Tuning a minibinder against a streptococcal NFACT protein

The starting design is a helical minibinder of 63 residues that rests its second and third helices on the strands and loops of an NFACT family protein from Streptococcus. Every structure and binding effect described here is computed, not measured.

Target: MSFDGFFLHYLTQELRQQILYGRIQKVNQPFERELVLTIRNNRQNYKLLLSAHPVFGRVQVTKAEFQNPQNPNTYTMIMRKYLQGAVIEDLQQIENDRILELTISNKNEIGDQIKVTLMVEIMGKHSNIILLDKAEGKIIESIKHVGFSQNSYRTILPLS

Starting design: SERETVRAIIRMLDRNPEKGLAAAYQFIFEAEGVSYDSRRAIMKAIDKKDPEKLKEHLRKLLQ

A model of the two together, with the target as the first chain:
């Protein structure tokens, strides 16, 4: 079954019922291009797979249990910093494209609200999972780093 | 059952490797009774597009 914009439309409506206003409790990266969020909502835990796999990329709820490697990589540490403990304020498909955006709010150590966008692009070999700060106009981190020569319209580099 | 799903994926890999790889990818995110190490080995075989190695790991789940 192909993962297309039509399928994403109906999936997004189902996910909004399950996880909108839920709290992210865990952030795991079980494989190179896959991120799994454990979300508490409706007195249940949902595990949301976000996959930027170039062939099989998708979004789905999973029941599988995963462990990260004992030494998490930089991507996982940054994603945990922004997403763990955060609330999913909104979840939308962008137009009719294969793009899902989660609007996520958290608080920093001094209590200031921070808002980030988690953008999931299911675009074959160009698939990606990107953490954005839209207010500052910057990319915080992406699961796949695209070099300048690979994307003449868009270069995704971490802003650390 | 998960065992019948594994057998079906193995048969699918023999008939159509691309469909078998896709089914295996879905299986590692849907199966409940598979260890992380097994999922990791299966995922590695999927990423290398290696149907024979993938079948090797899937057959271990039936033993």
């Amino acid at each position: 079954m192909s993962f297309d914009g039509f399928f994403l439309h109906y999936l997004t409506q189902e996910l909004r019922q399950q996880i909108l206003y839920g709290r992210i409790q865990k952030v795991n990266q079980p494989f190179e291009r896959e991120l799994v969020l454990t979300i508490r909502n409706n007195r249940q835990n949902y595990k949301l797979l976000l996959s930027a796999h170039p062939v099989f990329g998708r979004v789905q709820v999973t029941k599988a249990e995963f462990q990260n490697p004992q030494n998490p990589n930089t991507y996982t540490m940054i994603m945990r910093k922004y997403l763990q403990g955060a609330v999913i304020e909104d979840l939308q498909q962008i137009e009719n494209d294969r793009i899902l955006e989660l609007t996520i709010s958290n608080k920093n150590e001094i209590g200031d609200q921070i808002k980030v966008t988690l953008m999931v692009e299911i675009m074959g070999k160009h698939s990606n999972i990107i953490l954005l700060d839209k207010a500052e106009g910057k990319i915080i981190e992406s699961i796949k780093h695209v070099g300048f020569s690979q994307n003449s319209y868009r270069t995704i580099l971490p802003l650390s | 059952s998960e065992r019948e799903t594994v057998r079906a994926i193995i048969r699918m890999l023999d008939r159509n490797p691309e469909k078998g790889l896709a089914a295996a990818y879905q299986f590692i995110f849907e199966a409940e009774g598979v260890s992380y190490d097994s999922r990791r080995a299966i995922m590695k075989a999927i990423d290398k597009k290696d149907p024979e190695k993938l079948k090797e790991h899937l057959r271990k789940l039936l033993q």

On the binder's helix 2, Y25 hydrogen-bonds to target E34 and S51 and lies against target H53, F56 and R58. Binder F29 nestles among target F31, E34, L49 and F66, while helix 3 reaches the surrounding loops. All substitutions are in the binder, and each mutant is built on and compared with the incumbent, the best design so far.

The first mutant combines R39E and M43R in helix 3, where the arginine leans on target F66 and the methionine on target F31. Should these be made, recognition of the target is predicted to deteriorate sharply. No reliable bound arrangement emerges, perhaps because the new charges suit these aromatic rings poorly.

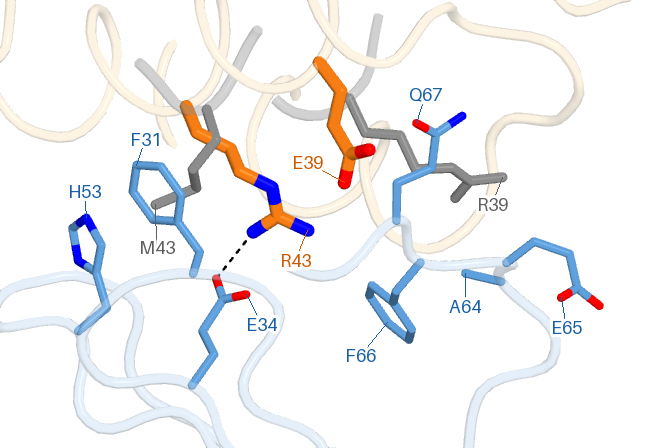
M43R and R39E near target F31 and F66, with old side chains gray, new ones orange and target residues blue. In every panel, a dashed line is a polar contact in that particular model; the text goes by what most predictions agree on, which may be fewer bonds.

E32W replaces a loop glutamate lying against target K63, and I46M alters a helix 3 contact with target F56. Flag on this pair: a large predicted affinity loss. The binder's placement becomes uncertain, and losing a negative charge beside the lysine may contribute.

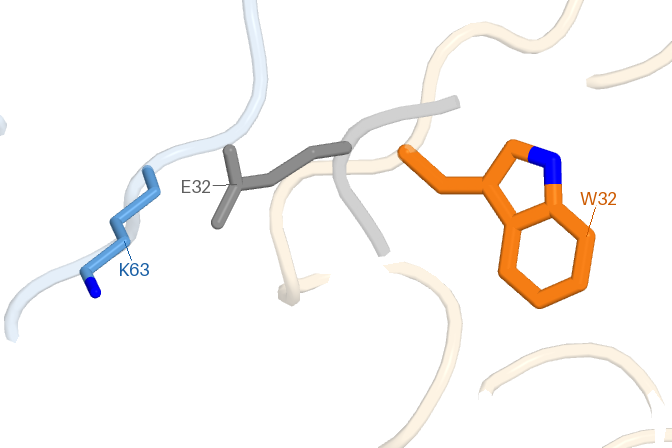
E32W beside target K63, overlaid on the earlier design's pose.

Y25S, I28L and D47S change the tyrosine, a helix 2 contact with target F31, and a helix 3 aspartate that salt-bridges target R33 and hydrogen-bonds to target H53. If the binder takes these on, its engagement is expected to be badly impaired. No dependable complex results, plausibly because serine cannot fill the tyrosine's space.

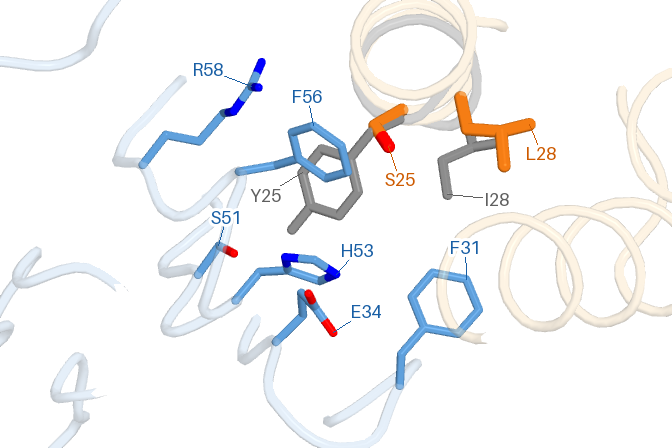
Y25S and I28L near target F31, E34 and S51, overlaid on the earlier pose.

Y25D revisits the tyrosine beside target E34, joined by Y36G and R40Y in helix 3. Binder Y36 touches target F66 and hydrogen-bonds to the backbone of target P30, while binder R40 grazes target F31. What the trio does, basically, is greatly reduce predicted binding. The interface is unresolved, but removing both rings and setting an acid beside target E34 look costly.

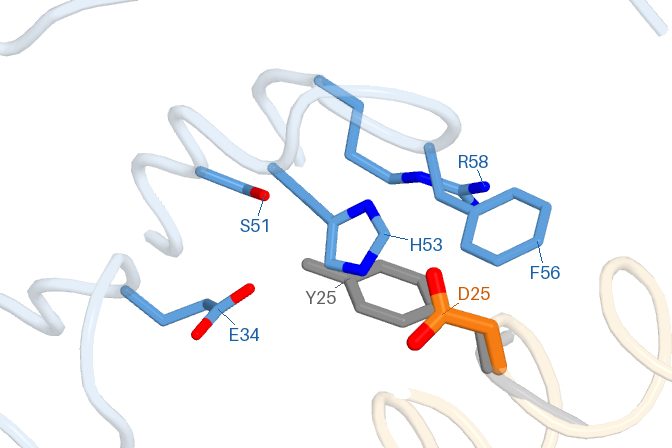
Y25D among target E34, S51 and R58, overlaid on the earlier pose.

R40W and M43I both change neighbors of target F31. Should they be made, modelled recognition will deteriorate severely. With no trustworthy placement, one guess is that branched isoleucine cannot follow the ring as flexible methionine does.

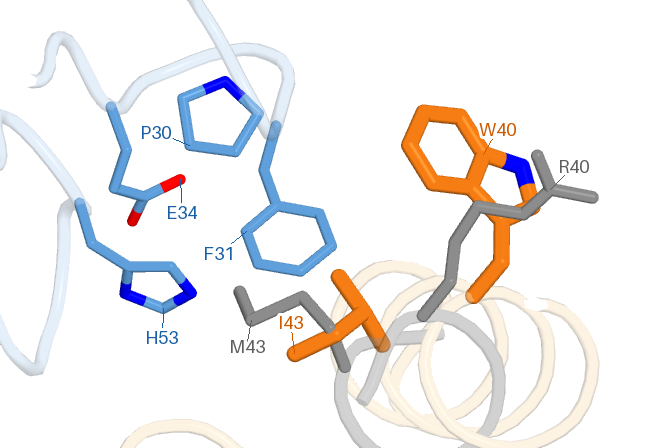
M43I and R40W near target P30 and F31.

Q26E puts an acid where helix 2 brushes target R58, and Y36F removes the hydroxyl bonded to target P30. Flag on these two: a possible no-op for predicted affinity, so the incumbent stays. The glutamate still only brushes target R58, and the phenylalanine rests on target P30, F31 and F66. The lost hydrogen bond appears dispensable here.

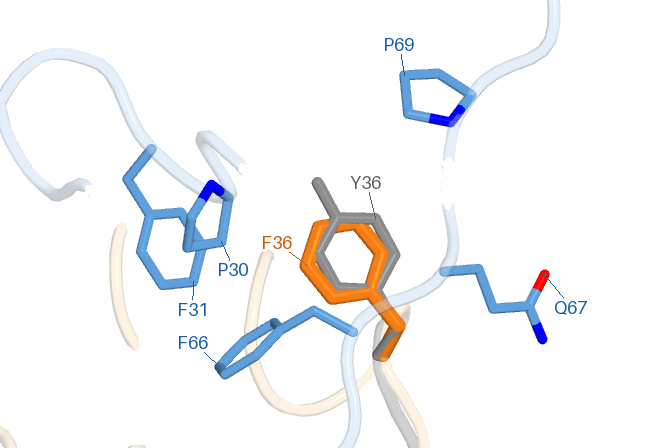
Y36F beside target P30, F31 and F66.

Y36F returns with E30H, at a helix 2 position skimming target Q60, and M43I, beside target F31. If the binder takes on all three, its computed engagement is heavily impaired. It finds no clear seat. Since Y36F is tolerated in the previous mutant, suspicion falls on its companions.

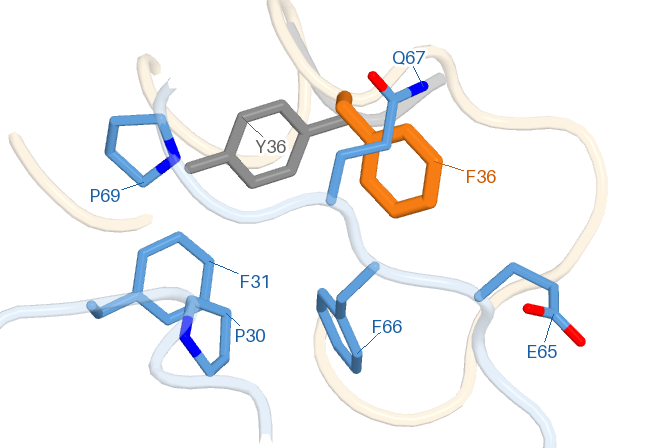
Y36F near target P30, F31 and F66, overlaid on the earlier pose.

A31L and E32L change loop residues that graze target A64 and lie against target K63, respectively. What they do, basically, is cut predicted binding steeply. The bound geometry is uncertain, though leucine, like tryptophan, offers the lysine no complementary charge.

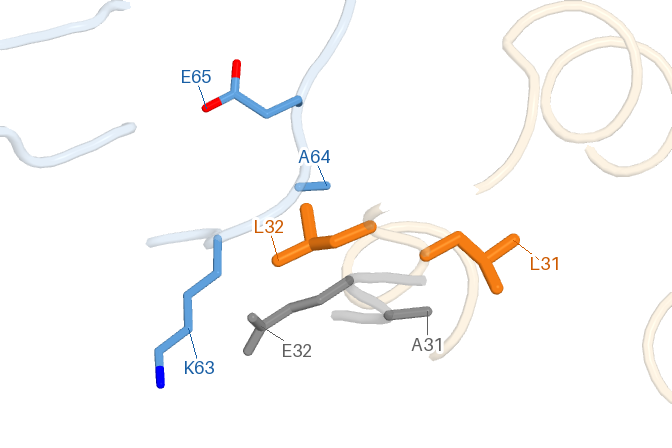
E32L and A31L near target K63 and A64, overlaid on the earlier pose.

A22W, Y25A and I28K rework helix 2, where the first two positions touch target F56 and the third touches target F31. Should they be made, recognition is expected to deteriorate. No firm placement emerges, and the added tryptophan apparently cannot make up for the other changes.

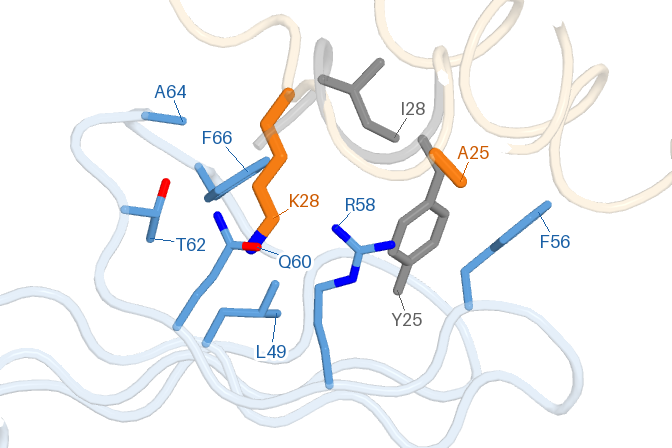
Y25A and I28K near target L49, F56 and F66, overlaid on the earlier pose.

R39N shortens the side chain on target F66, and D47V replaces the partner of target R33 and H53. Flag on this mutant: a predicted affinity loss. The asparagine meets target F31 instead, and the valine makes no lasting contact. Either loss of the old contacts could explain the decline.

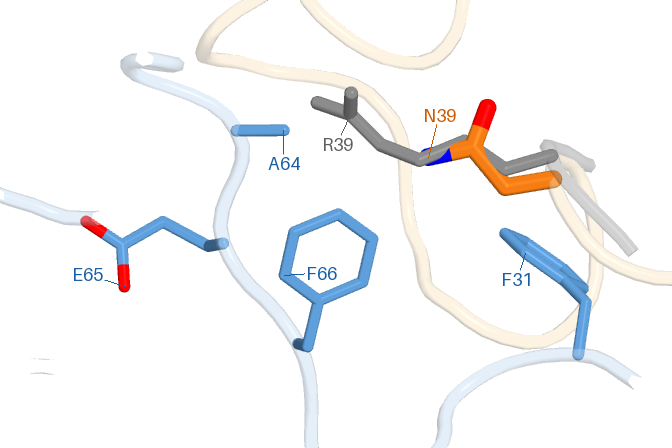
R39N near target F31 and F66.

Y25L, Q26R and R39T change the tyrosine bonded to target E34 and S51, its neighbor near target R58, and the arginine on target F66. With these, predicted engagement is severely impaired. The complex is poorly defined, but leucine cannot make the tyrosine's hydrogen bonds, and the new arginine may repel target R58.

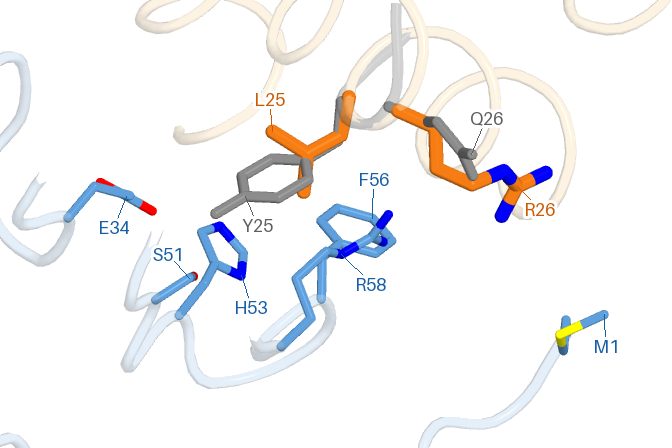
Y25L and Q26R near target E34, S51 and R58, overlaid on the earlier pose.

I28V trims the side chain against target F31, while H57E changes a helix 4 residue with no persistent target contact. What the pair does, basically, is boost predicted binding, and both substitutions enter the incumbent. The valine still touches target F31 and the glutamate stays out of the interface, so the contacts do not explain the gain.

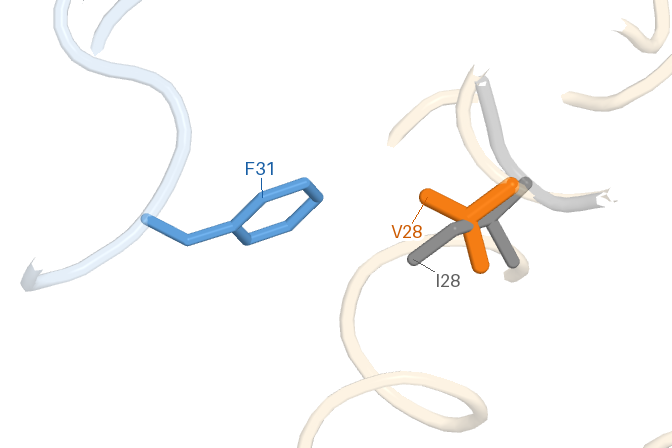
I28V beside target F31.

Y25I, Y36T and I46Y replace the tyrosine at target E34, the tyrosine now resting on target P30 and F31, and the isoleucine on target F56. Should they be made, computed recognition will fall steeply. The binder cannot be placed reliably, as with every earlier replacement of its Y25, making that substitution the leading suspect.

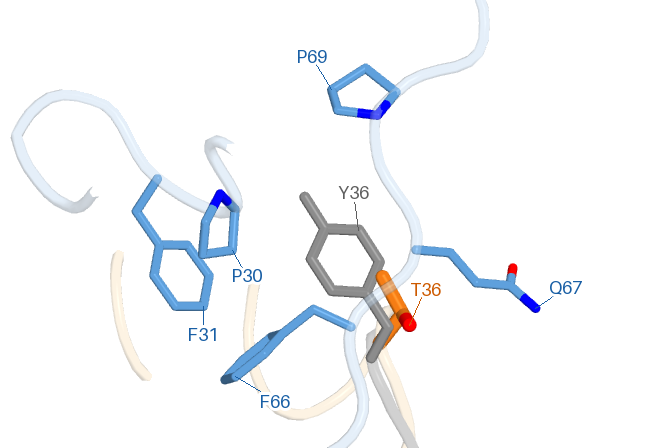
Y36T near target P30, F31 and F66, overlaid on the earlier pose.

R39Y and R40Y replace the arginines that lean on target F66 and graze target F31. Flag on the double tyrosine: lower predicted affinity. Binder Y39 touches both target rings, while binder Y40 remains marginal. These contacts do not account for the loss, though removing positive charge might.

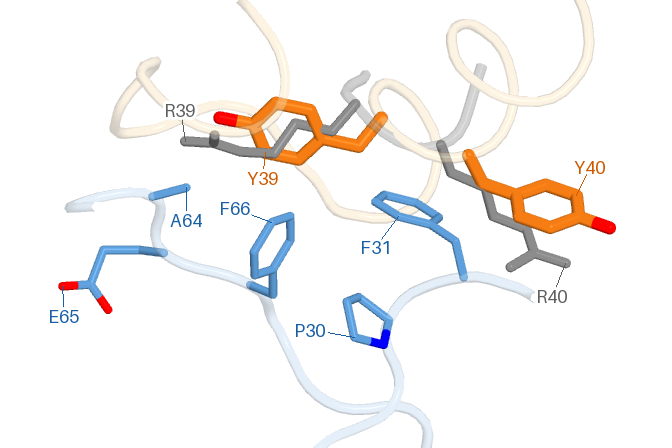
R39Y and R40Y near target F31 and F66.

Q26S shortens the residue brushing target R58, S35D changes a loop position outside the interface, and D47N neutralizes an aspartate that now bonds only to target H53. If the binder takes these on, its engagement is predicted to be enhanced, and all three are carried forward. The serine hydrogen-bonds to target R58, the asparagine keeps the bond to target H53, and binder D35 finds no steady partner. The new bond is a plausible cause, but no mutant isolates it.

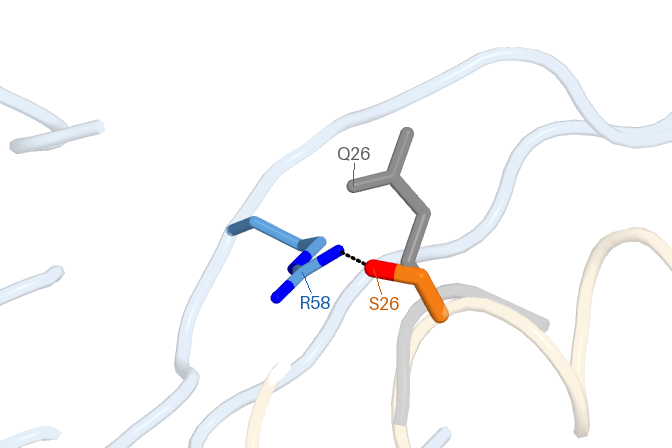
Q26S beside target R58.

V28E, F29N and M43V all alter residues touching target F31, including the phenylalanine that also reaches target L49 and F66. What they do, basically, is reduce modelled binding drastically. No convincing complex remains, probably because polar or shorter side chains cover this hydrophobic patch poorly.

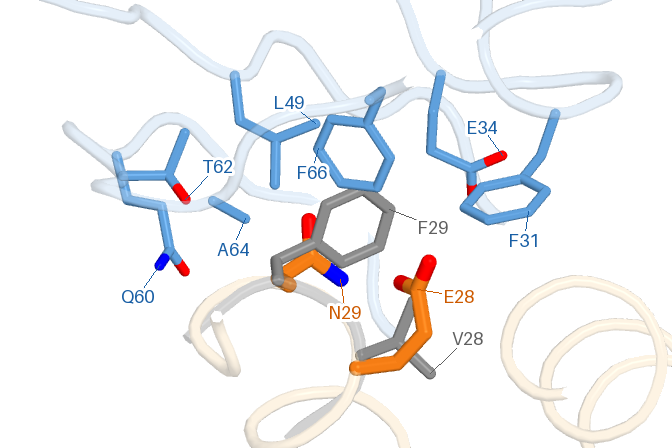
F29N and V28E near target F31, L49 and F66, overlaid on the earlier pose.

S26H and E32F replace the partners of target R58 and K63. Should both be made, recognition is predicted to deteriorate sharply. The histidine only skims target R58 and Q60, and the phenylalanine has no stable contact. A new hydrogen bond from binder E30 to target Q60 seemingly cannot compensate.

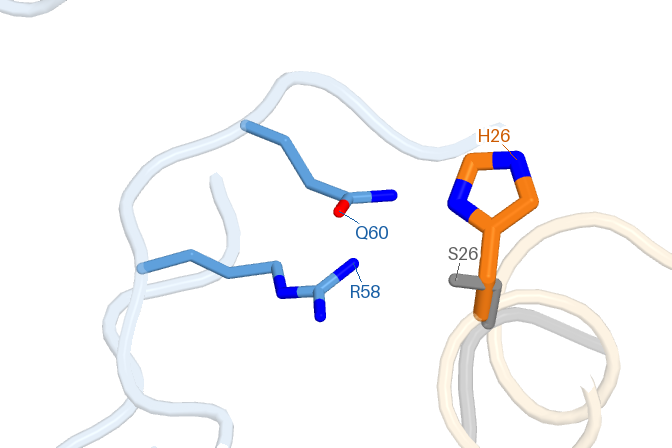
S26H near target R58 and Q60.

S26D, A31W and Y36Q change the serine bonded to target R58, the alanine grazing target A64, and the tyrosine now against target P30, F31 and Q67. Flag on this trio: predicted affinity about the same, so the incumbent stays. The aspartate salt-bridges target R58, the tryptophan makes no regular contact, and the glutamine hydrogen-bonds to the backbone of target E65. New polar contacts may offset lost packing.

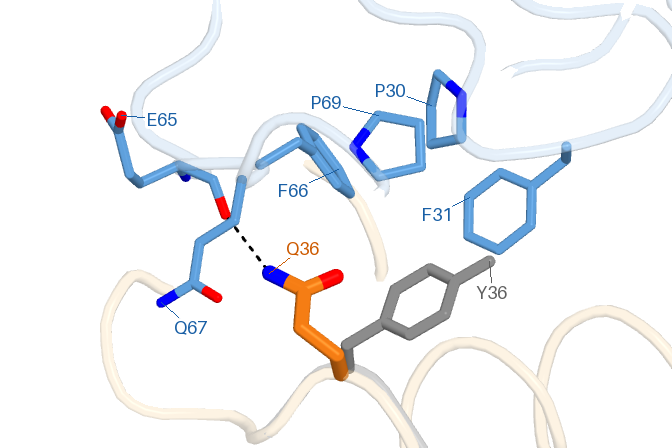
Y36Q near target P30, F31 and E65.

The best design overall carries Q26S, I28V, S35D, D47N and H57E. It is predicted to bind far better than the start, with a confidently modelled interface.

Final design: SERETVRAIIRMLDRNPEKGLAAAYSFVFEAEGVDYDSRRAIMKAINKKDPEKLKEELRKLLQ

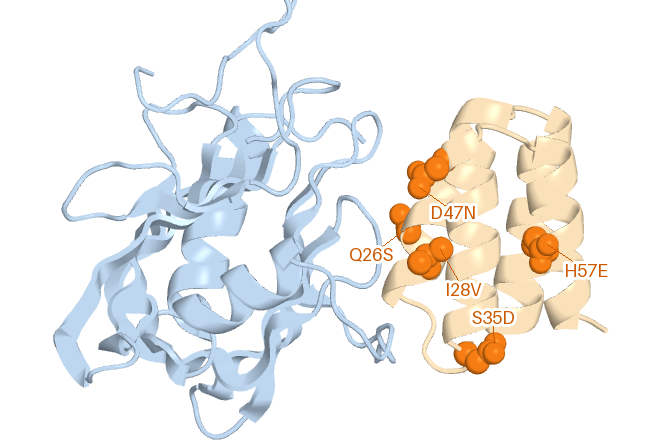
The final complex, with the target pale blue, the binder pale orange and side chains that differ from the start as orange spheres.

The predictions favor an aromatic core on the binder's helix 2: tyrosine at 25, bonding to target E34 and S51, and phenylalanine at 29, among target F31, L49 and F66. Around it they favor nonpolar cover, with binder V28 and M43 on target F31 and binder L21, A22 and I46 on target F56.

At the rim, they favor a small hydrogen-bond acceptor at binder position 26 for target R58, glutamate at 32 for target K63, arginine at 39 against target F66, and asparagine or aspartate at 47 for target H53. Binder position 36 seems more forgiving, accepting phenylalanine or glutamine. They argue against replacing binder Y25, F29 or M43, adding charge at 28, making 32 hydrophobic, or placing arginine or histidine at 26. Because every mutant combines substitutions, each preference remains an inference.